# A minibinder against a Burkholderiales chemotaxis protein

A methionine, with its long, flexible, sulfur-containing side chain, stood on a β-strand at the site studied here. The target was a chemotaxis signal transduction protein from Burkholderiales, possibly a single domain of it, and the binder was a 63-residue helical miniprotein. All structures, and all judgments of whether binding rose, fell or held, came from computation rather than measurement.

Target sequence: MNPSKRPSLQSFEAELARKLAESAQRPQQAGWLALAFQGVRALLPLSQAGEIFAPTPLQRLPHCQPWVVGVADMRGTMCLIFDWVRLLDCAPQAPTPFEQAGAYWVGFNPAMGVHAALCVDRLYGLRHENDLEFESAQGRYLSGISRLARDAQGEQWLELDLHALCASAVFQNLLMPGFSRSVPAVPAVPLLT

Starting binder sequence: DVFDKLDELQEELRRSGETLTFSELARRLREVLPGEDVSDDDILGYAAYMVINLPIIRSDEER

Predicted starting complex, target first:
């Protein structure tokens, strides 16, 4: 297998990635990256957004939950690539499954200390507070969705919260449960006293 | 158990500040799990688990 060249974004995605990097360096900027995967539209707060990557060949991983896609090289750092729609169980209308992990990967902001990236089918660009009307998600979703929003066209968006996602047991338990207990200690025989 | 060994390795790497490549991580995991019934695929799973639990794992493609 030829080693893959380090992937590069096409000019549109490179421009959006540059705008993201500029936004992350400006404190107190309110805004979101609008994106979608598997028919689910989401808003990623700019403070939590990292770089946009073109997909590279994935290293598939055994013994992981179905939402784990694999690991890949993201500019010299290994990152976990994952299906956030499946992890968050937020796609009652998900399109049919397919074999690829989206058209883009959006990394977490490095300041979060978690090396992971979201699978994305479509990037819609940036959104600002005046573009959206928010309401609480009211606990309808797992940790990782903070609010719902509607845009001027009436489309609904899920606001992601990657801080809550990273802290969640669902994210932290990426290995299948049976795998984690494959080598038990010598069983203790119950003692009757 | 396996996770006790993973916890020990994690603490060692955090203390030292050492940054491993993915191949180096897999090799270290094989060293700390030699008496376990652990296949090469199991090592890859544990390495992936550690990717999100350590600050930095470098790719092998860094040249």
């Amino acid at each position: 297998m030829n080693p893959s060249k380090r992937p590069s974004l096409q000019s549109f995605e490179a421009e959006l990635a540059r705008k993201l990097a500029e936004s992350a360096q400006r404190p107190q900027q309110a805004g979101w990256l609008a994106l979608a995967f598997q028919g689910v539209r989401a808003l990623l707060p700019l403070s939590q957004a990292g770089e946009i990557f073109a997909p590279t060949p994935l290293q598939r991983l055994p013994h992981c939950q179905p939402w784990v896609v694999g690991v890949a090289d993201m500019r010299g750092t290994m990152c976990l690539i994952f299906d956030w729609v499946r992890l968050l169980d937020c796609a009652p209308q998900a399109p049919t499954p397919f074999e690829q992990a989206g058209a883009y990967w959006v990394g977490f902001n490095p300041a979060m200390g978690v090396h992971a990236a979201l699978c994305v089918d479509r990037l819609y660009g940036l959104r600002h507070e005046n573009d959206l009307e928010f309401e609480s998600a009211q606990g309808r979703y797992l940790s990782g969705i903070s609010r719902l929003a509607r845009d001027a066209q009436g489309e609904q968006w899920l606001e992601l919260d990657l801080h809550a996602l990273c802290a969640s047991a669902v994210f932290q338990n990426l290995l299948m449960p049976g795998f984690s207990r494959s080598v038990p200690a010598v069983p203790a025989v119950p003692l009757l006293t | 158990d396996v996770f006790d060994k993973l916890d020990e390795l994690q603490e060692e790497l955090r203390r030292s500040g050492e940054t491993l490549t993915f191949s180096e991580l897999a090799r270290r995991l094989r060293e700390v799990l030699p008496g376990e019934d652990v296949s090469d695929d199991d090592i890859l799973g544990y390495a992936a688990y550690m990717v999100i639990n350590l600050p930095i794992i470098r790719s092998d493609e860094e040249r």

In the starting model, the binder's third helix lay against the target's Leu61, Pro62 and His63 and a hydrophobic patch that included Leu80, Phe171, Leu174, Leu175 and Phe179. The tail following that helix ran alongside the methionine, Met78.

Each design was made from the best sequence so far, called the parent sequence, and compared with it. Replacements always refer to the binder.

## The third helix and the tail

In this model, Asp41Leu appeared to leave the binder worse at binding the target, and it was not kept. Asp41, early in the third helix, had rested against the target's Pro62. The variant could not be placed reliably on the target, so its contacts offered no explanation. Aspartate often stabilizes the first turn of a helix, and a greasy side chain may have been a poor substitute there.

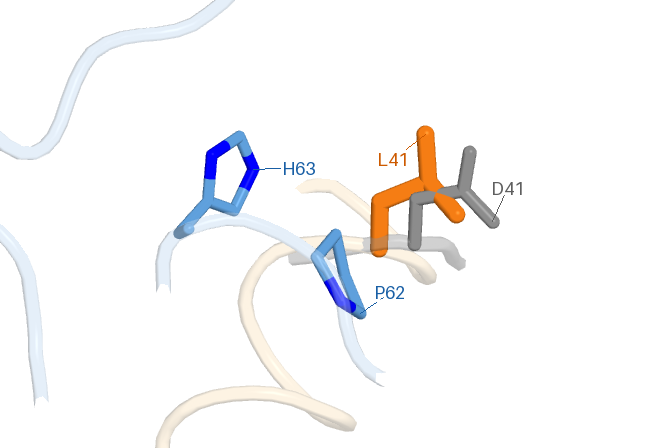
Asp41Leu is shown near the target's Pro62 and His63, with the old side chain in gray, the new one in orange and target residues in blue. Throughout, dashed lines are the polar contacts of just the one model drawn; only those that persist from model to model count as bonds in the text.

The modelled interface after Tyr46Leu + Ser59Asp was plausibly more stable, and this design became the parent sequence. Leu46, in the third helix, covered the target's Leu175 and Phe179 as the tyrosine had, but with a smaller, wholly nonpolar side chain. In the tail, Ser59 had hydrogen-bonded to the target's Asp73 and Gly76, whereas Asp59 made no lasting contact, perhaps because the two aspartates repelled each other.

The tail also shifted register, so that binder Ile56 took over from Ile57 in pairing with the backbone of Met78. Binder Ile52 gained a backbone hydrogen bond to the target's His115 while losing touch with Leu174. Neither replacement could be credited separately.

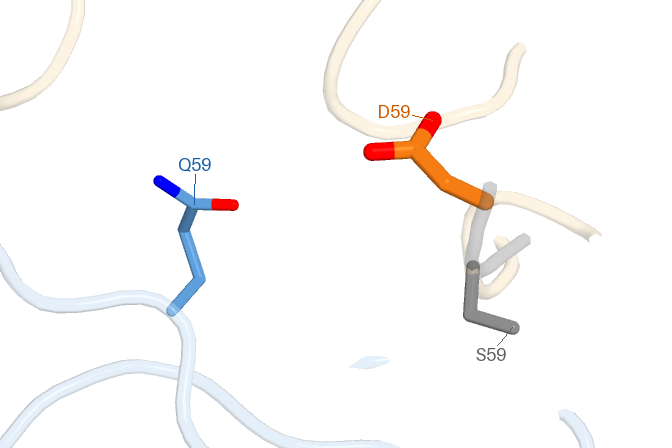
Ser59Asp is shown with the target's Gln59, the old binder having been laid onto the new pose.

For Asp41Ile + Asn53Ala + Arg58Glu, the computed call was far worse, and the parent sequence stood. Asp41 had contacted the target's Pro62 and His63, Asn53 had grazed His115 from the end of the third helix, and Arg58 in the tail had leaned on Asp73. No trustworthy pose emerged for the variant. A hydrophobic residue at 41 was again suspect, as was an acid beside Asp73, but their effects could not be separated.

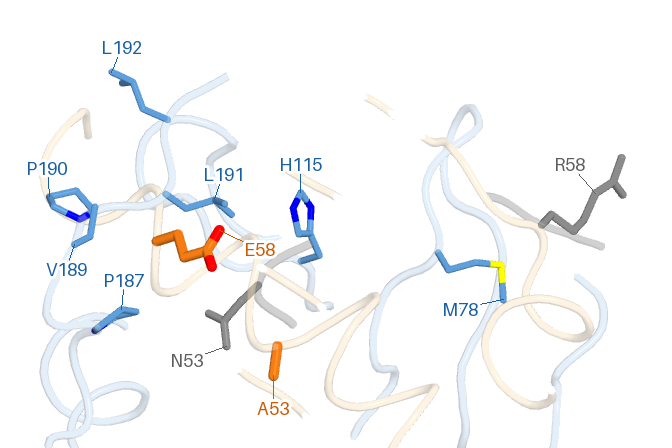
Arg58Glu and Asn53Ala are shown with target residues including Met78, His115 and Leu192, the variant having been laid onto the earlier design's pose.

The Arg58Pro variant's affinity was estimated to be higher than that of the parent sequence, and the proline was carried forward. Arg58 had rested only on the target's Asp73, while Pro58 also lay against Gly76 and Met78. Proline restricts the backbone and presents a compact nonpolar ring, so it probably steadied the tail while fitting this surface more closely. The gain came even though binder Leu46 lost contact with the target's Phe179 in this model.

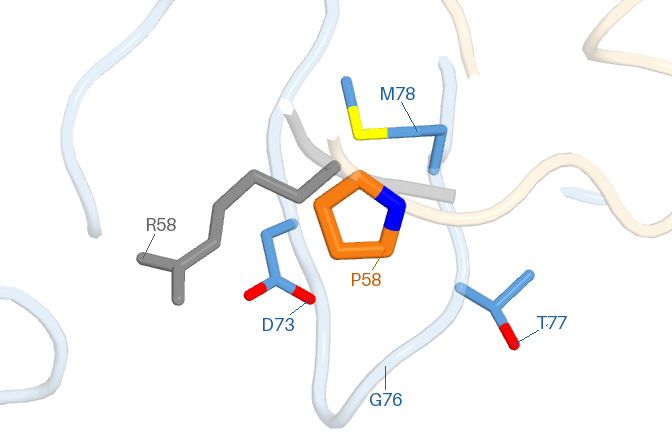
Arg58Pro is shown with the target's Asp73, Gly76, Thr77 and Met78.

Relative to the parent sequence, Val51Gln did not appreciably alter the predicted association, and it was not adopted. Val51, in the third helix, had touched the target's Met78 and Cys79, but glutamine retained only Cys79. Binder Leu54 gained a hydrogen bond from its backbone to the target's His115, which may have offset the lost packing.

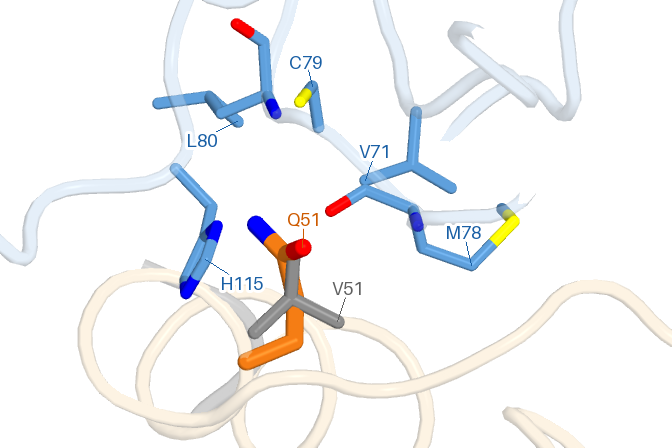
Val51Gln is shown with the target's Val71, Met78, Cys79, Leu80 and His115.

## The face toward target residues 171 to 182

Val2Ile + Tyr49Lys appeared, in the model, to make the binder better at binding the target, and both replacements entered the parent sequence. Position 2, in the first helix, only brushed the target's Phe179 with either side chain. In the third helix, Tyr49 had lain on the target's Leu174 and hydrogen-bonded to Arg181. Lys49 kept the Leu174 contact but bonded instead to the backbone of Gln172.

Lysine suits such a spot because its hydrocarbon stem can cover a leucine while its amino group reaches a backbone carbonyl. The visible change was at 49, although the design did not isolate it.

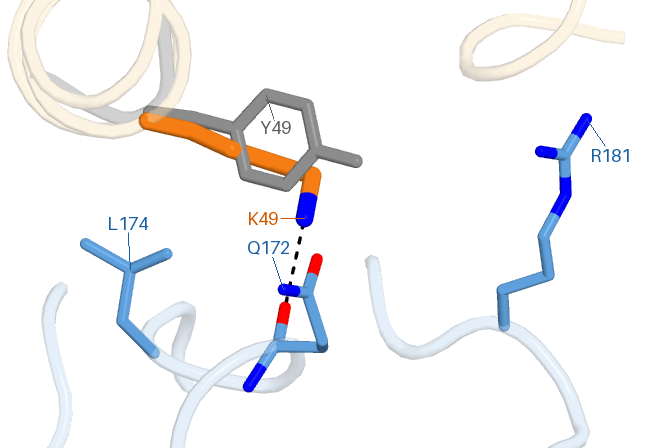
Tyr49Lys is shown with the target's Gln172, Leu174 and Arg181.

After Glu36Phe + Asp42Gln + Ile57Arg, the computed interface was plausibly more stable, and all three replacements were carried forward. Glu36, in the loop before the third helix, had made no persistent contact. Phe36 lay against the target's Arg181, the kind of partner an aromatic ring suits, and its backbone hydrogen-bonded to Ser182. Binder Gly35 and Asp37 formed new backbone pairings with the target's Ser182 and Ser180, respectively.

In the helix, Gln42 gave up the aspartate's hydrogen bond to the target's His63 but rested on that residue and Phe179, and its longer side chain reached the backbone of Gly178. Position 57 in the tail barely met the target before or after, and binder Ile52 regained the target's Leu174. The newly engaged loop was an attractive explanation, though the credit belonged to the set.

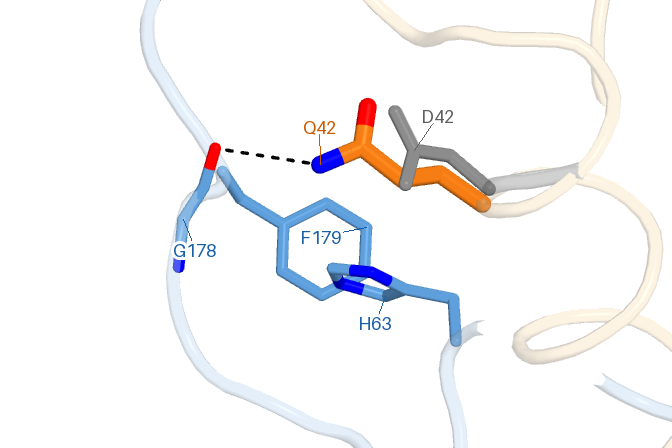
Asp42Gln is shown with the target's His63, Gly178 and Phe179.

## The later turns of the third helix

The predicted call on Ala47Ser + Lys49His + Ile52Val was worse, so the design was set aside. Position 47 had no stable contact either way. His49 lost the lysine's hydrogen bond and only skimmed the target's Gln172 and Leu174. Val52 kept the target's Leu80 and Phe171 and the backbone bond to His115, but fell short of Leu174.

Both neighbors of Leu174 had thus withdrawn from it. Farther away, the binder's Phe3, Gly35 and Phe36 lost their contacts with the target's Leu175, Ser182 and Arg181, respectively, while binder Leu44 picked up Pro62.

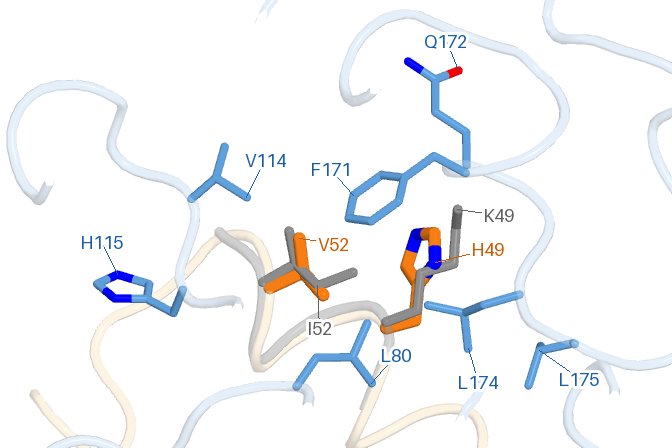
Ile52Val and Lys49His are shown with target residues including Leu80, Phe171, Gln172 and Leu174.

The affinity of Lys49His + Asn53Ala was estimated to be lower than that of the parent sequence, which stayed in place. His49 touched the target's Leu174 and Leu191 but again lacked the bond to Gln172. Ala53 met Leu192, near the target's C-terminus, where the asparagine had grazed Gly113 and His115. The same Phe3, Gly35 and Phe36 contacts disappeared. Histidine, common to both designs, was the natural suspect, perhaps because it was too short and rigid to bond as lysine did.

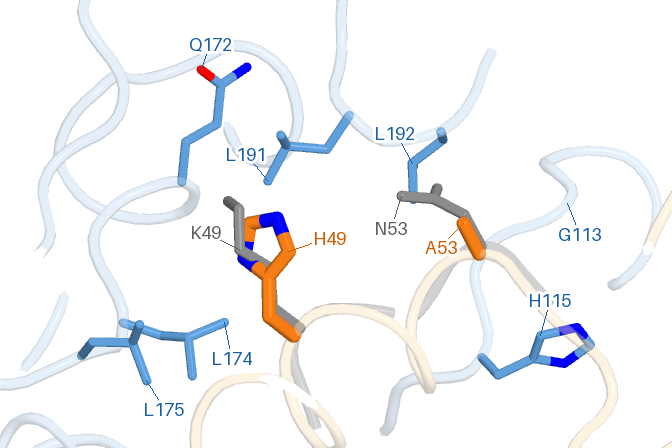
Lys49His and Asn53Ala are shown with target residues including Gln172, Leu174, Leu191 and Leu192.

Leu46Val + Val51Ile + Arg57Ala greatly weakened the predicted association relative to the parent sequence and was discarded. Leu46 had bridged the target's Leu175 and Phe179, whereas valine reached only Phe179. Ile51 added the target's Val71 to Met78 and Cys79, and position 57 remained marginal. The Phe3, Gly35 and Phe36 contacts were lost once more.

Valine is shorter than leucine and less comfortable in a helix, which made position 46 a plausible cause. Crowding at 51 could not be excluded, since a new contact need not be a favorable one.

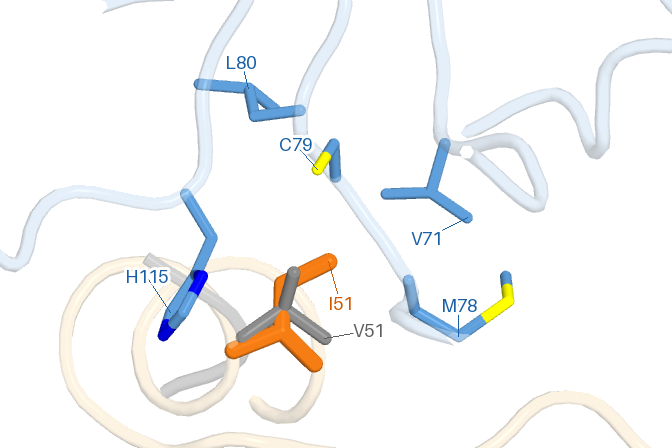
Val51Ile is shown with the target's Val71, Met78, Cys79, Leu80 and His115.

In this model, Asp1Ser + Asn53Ala seemed to leave the binder no better or worse at binding, and the parent sequence was retained. The first residue stayed clear of the target, and alanine at 53 brushed the target's Gly113 and His115 just as asparagine had. The amide at 53 therefore seemed dispensable, which strengthened the case against His49.

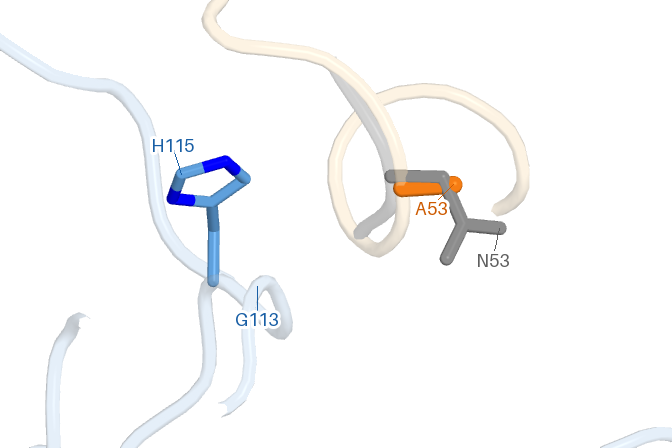
Asn53Ala is shown with the target's Gly113 and His115.

The modelled interface after Ile52Val alone was plausibly as stable as before, and isoleucine was kept. Valine preserved the contacts with the target's Leu80, Phe171 and His115 while giving up Leu174. Binder Leu46 also lost the target's Leu175, and Phe36 lost its bond to Ser182. Either branched hydrophobic residue evidently served at 52. The result also cautioned against blaming the Val46 design's decline solely on its lost Leu175 contact.

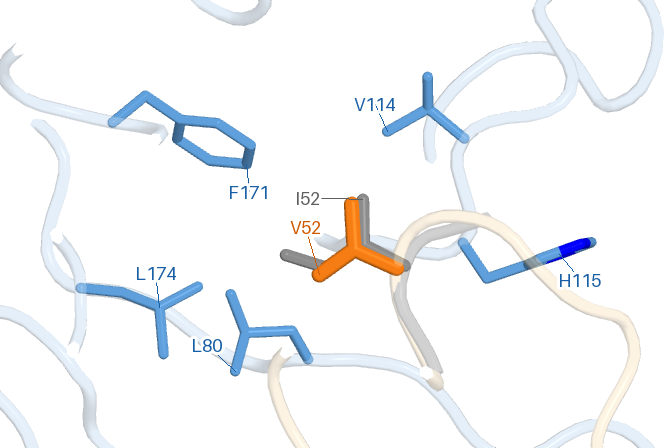
Ile52Val is shown with the target's Leu80, Val114, His115, Phe171 and Leu174.

## The loop before the third helix

For Val38Pro + Asn53Ala, the computed call was worse, and neither replacement was kept. Val38 had rested on the target's Phe179, but proline made no sustained contact. Position 53 remained peripheral. Binder Gly35 and Phe36 let go of the target's Arg181 and Ser182, although Phe3 gained Ser180.

Because Asn53Ala had been tolerated alongside Asp1Ser, proline was the likelier cause. Its constrained backbone may have bent this loop away from the target, in contrast to the good fit of proline in the tail.

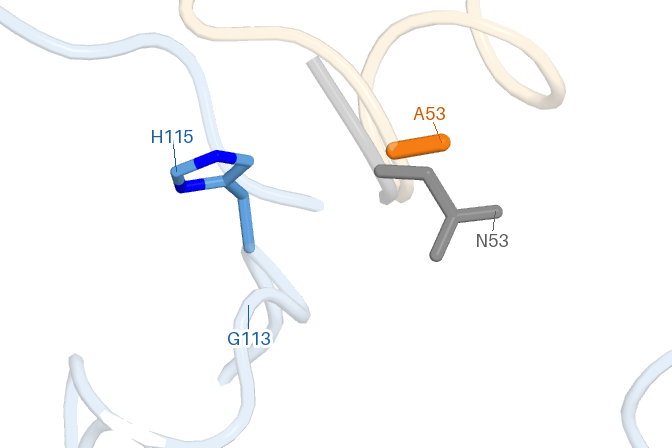
Asn53Ala is shown beside the target's Gly113 and His115.

The Gly35Glu variant's affinity was estimated to be close to that of the parent sequence, so glycine remained. Glutamate kept the backbone pairing with the target's Ser182 and added a salt bridge to Arg181. Such a bridge may earn little when it must compete with water and immobilize two flexible side chains.

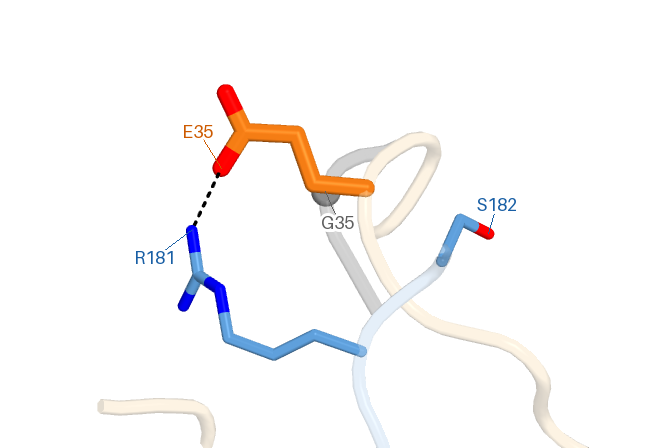
Gly35Glu is shown with the target's Arg181 and Ser182.

## The chain ends

Relative to the parent sequence, Asp1Ser + Arg63Gln left the predicted association essentially unaltered and was not taken forward. Neither end of the binder held a steady contact with the target before or after, which probably explained why removing their side-chain charges mattered so little.

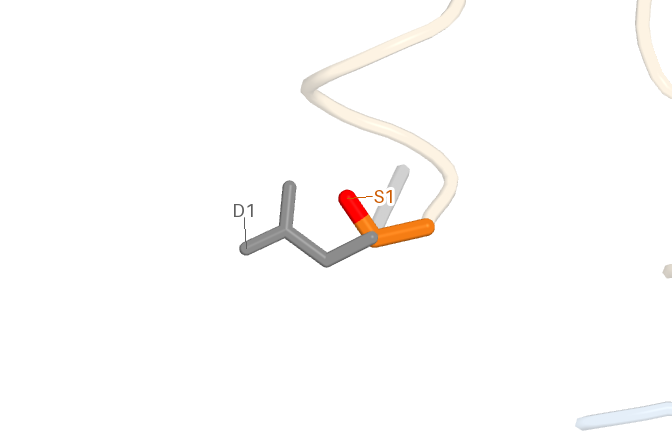
Asp1Ser is shown with no target residue close enough to be drawn.

Asp1Ser by itself appeared in the model to bind no better or worse, and the parent sequence stood. Serine, like aspartate, stayed off the target. This made it unlikely that Asp1Ser had masked an opposite effect of Asn53Ala or Arg63Gln.

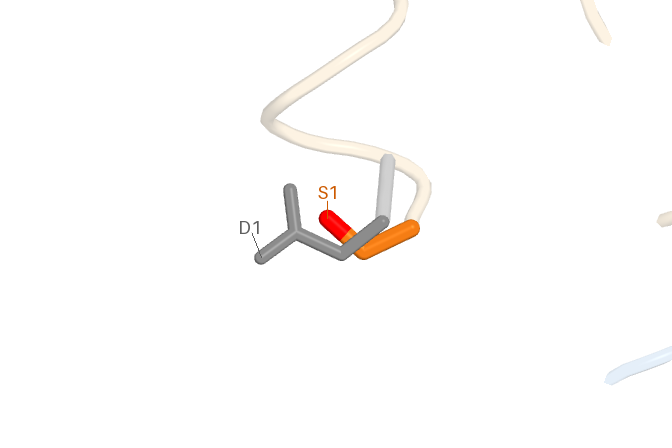
Asp1Ser is shown alone, as no target residue lies near enough to draw.

## Along the third helix and into the tail

The computed interface after Ile52Val + Asn53Ala was plausibly as stable as that of the parent sequence, which was retained. Val52 again lost the target's Leu174 while holding Leu80, Phe171 and the backbone bond to His115. Ala53 still only skimmed Gly113 and His115. Shortening both side chains together exposed no hidden cost.

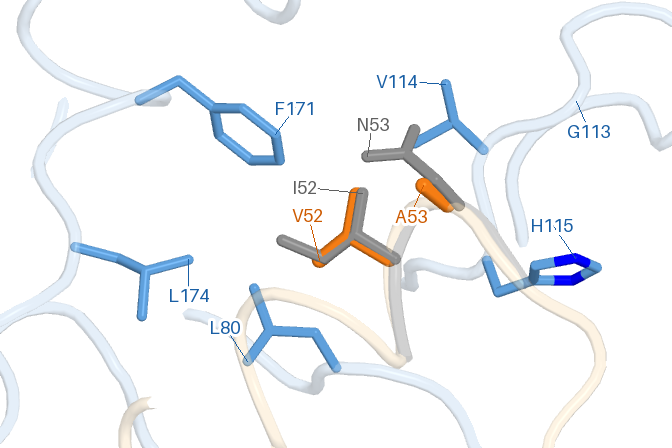
Ile52Val and Asn53Ala are shown with target residues including Leu80, His115, Phe171 and Leu174.

The predicted call on Gln42Asp + Leu46Tyr + Pro58Arg, which restored three starting residues, was far worse, and the design was dropped. Asp42 recovered its hydrogen bond to the target's His63 but lost the one to Gly178. Tyr46 touched the target's Leu175 and Phe179, as leucine had. Arg58 formed a salt bridge with the target's Asp73 and a backbone bond with Gly76, but left Met78.

Binder Ile2 lost the target's Phe179, and the Gly35 and Phe36 contacts with Ser182 and Arg181 vanished. The decline agreed with the earlier gain from Arg58Pro, though it could not be divided among the three replacements.

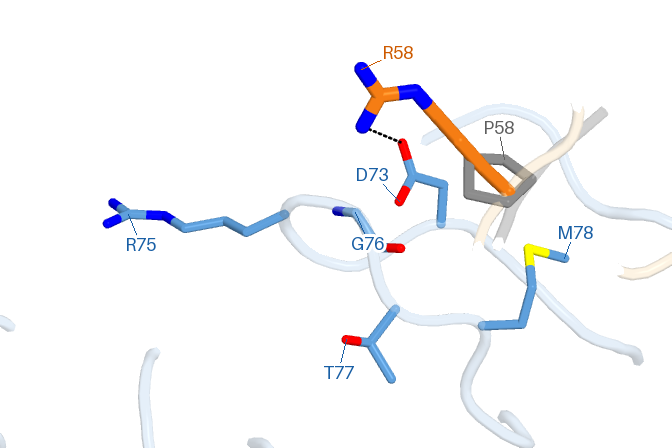
Pro58Arg is shown with the target's Asp73, Arg75, Gly76, Thr77 and Met78.

## The whole interface

The best design overall carried Val2Ile + Glu36Phe + Asp42Gln + Tyr46Leu + Tyr49Lys + Ile57Arg + Arg58Pro + Ser59Asp. It was predicted to bind far better than the starting sequence, and its interface was modelled with confidence.

Final binder sequence: DIFDKLDELQEELRRSGETLTFSELARRLREVLPGFDVSDDQILGLAAKMVINLPIRPDDEER

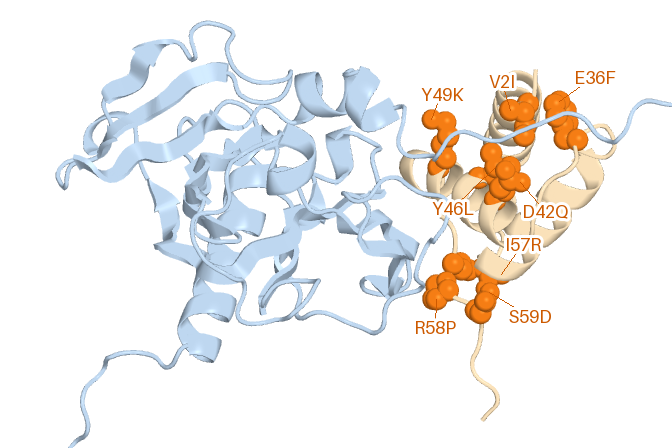
The whole final complex is shown with the target in pale blue, the binder in pale orange and the side chains that differ from the start as orange spheres.

The predictions favored a hydrophobic center, with binder Leu46 on the target's Leu175 and Phe179, and isoleucine or valine at 52 on Leu80 and Phe171. Binder Ile2, Phe3, Phe22, Ala48 and Val51 extended this nonpolar surface. Around it, the best models had long polar side chains that reached the target's backbone, Gln42 to Gly178 and Lys49 to Gln172, with Asp41 retained beside Pro62.

Backbone pairing held both flanks. Binder residues 35 to 37 ran along the target's Ser180 to Ser182, supported by aromatic Phe36 and nonpolar Val38. In the tail, Ile56 paired with the target's Met78, and Pro58, the only replacement to improve the prediction when tested alone, lay against it.

The predictions argued against bulky hydrophobic residues at 41 and arginine or, less certainly, glutamate at 58. On evidence from combined replacements, they also disfavored histidine at 49, proline at 38 and possibly valine at 46. The chain ends and position 53 tolerated the changes tried, and an added salt bridge was not in itself enough to improve predicted binding.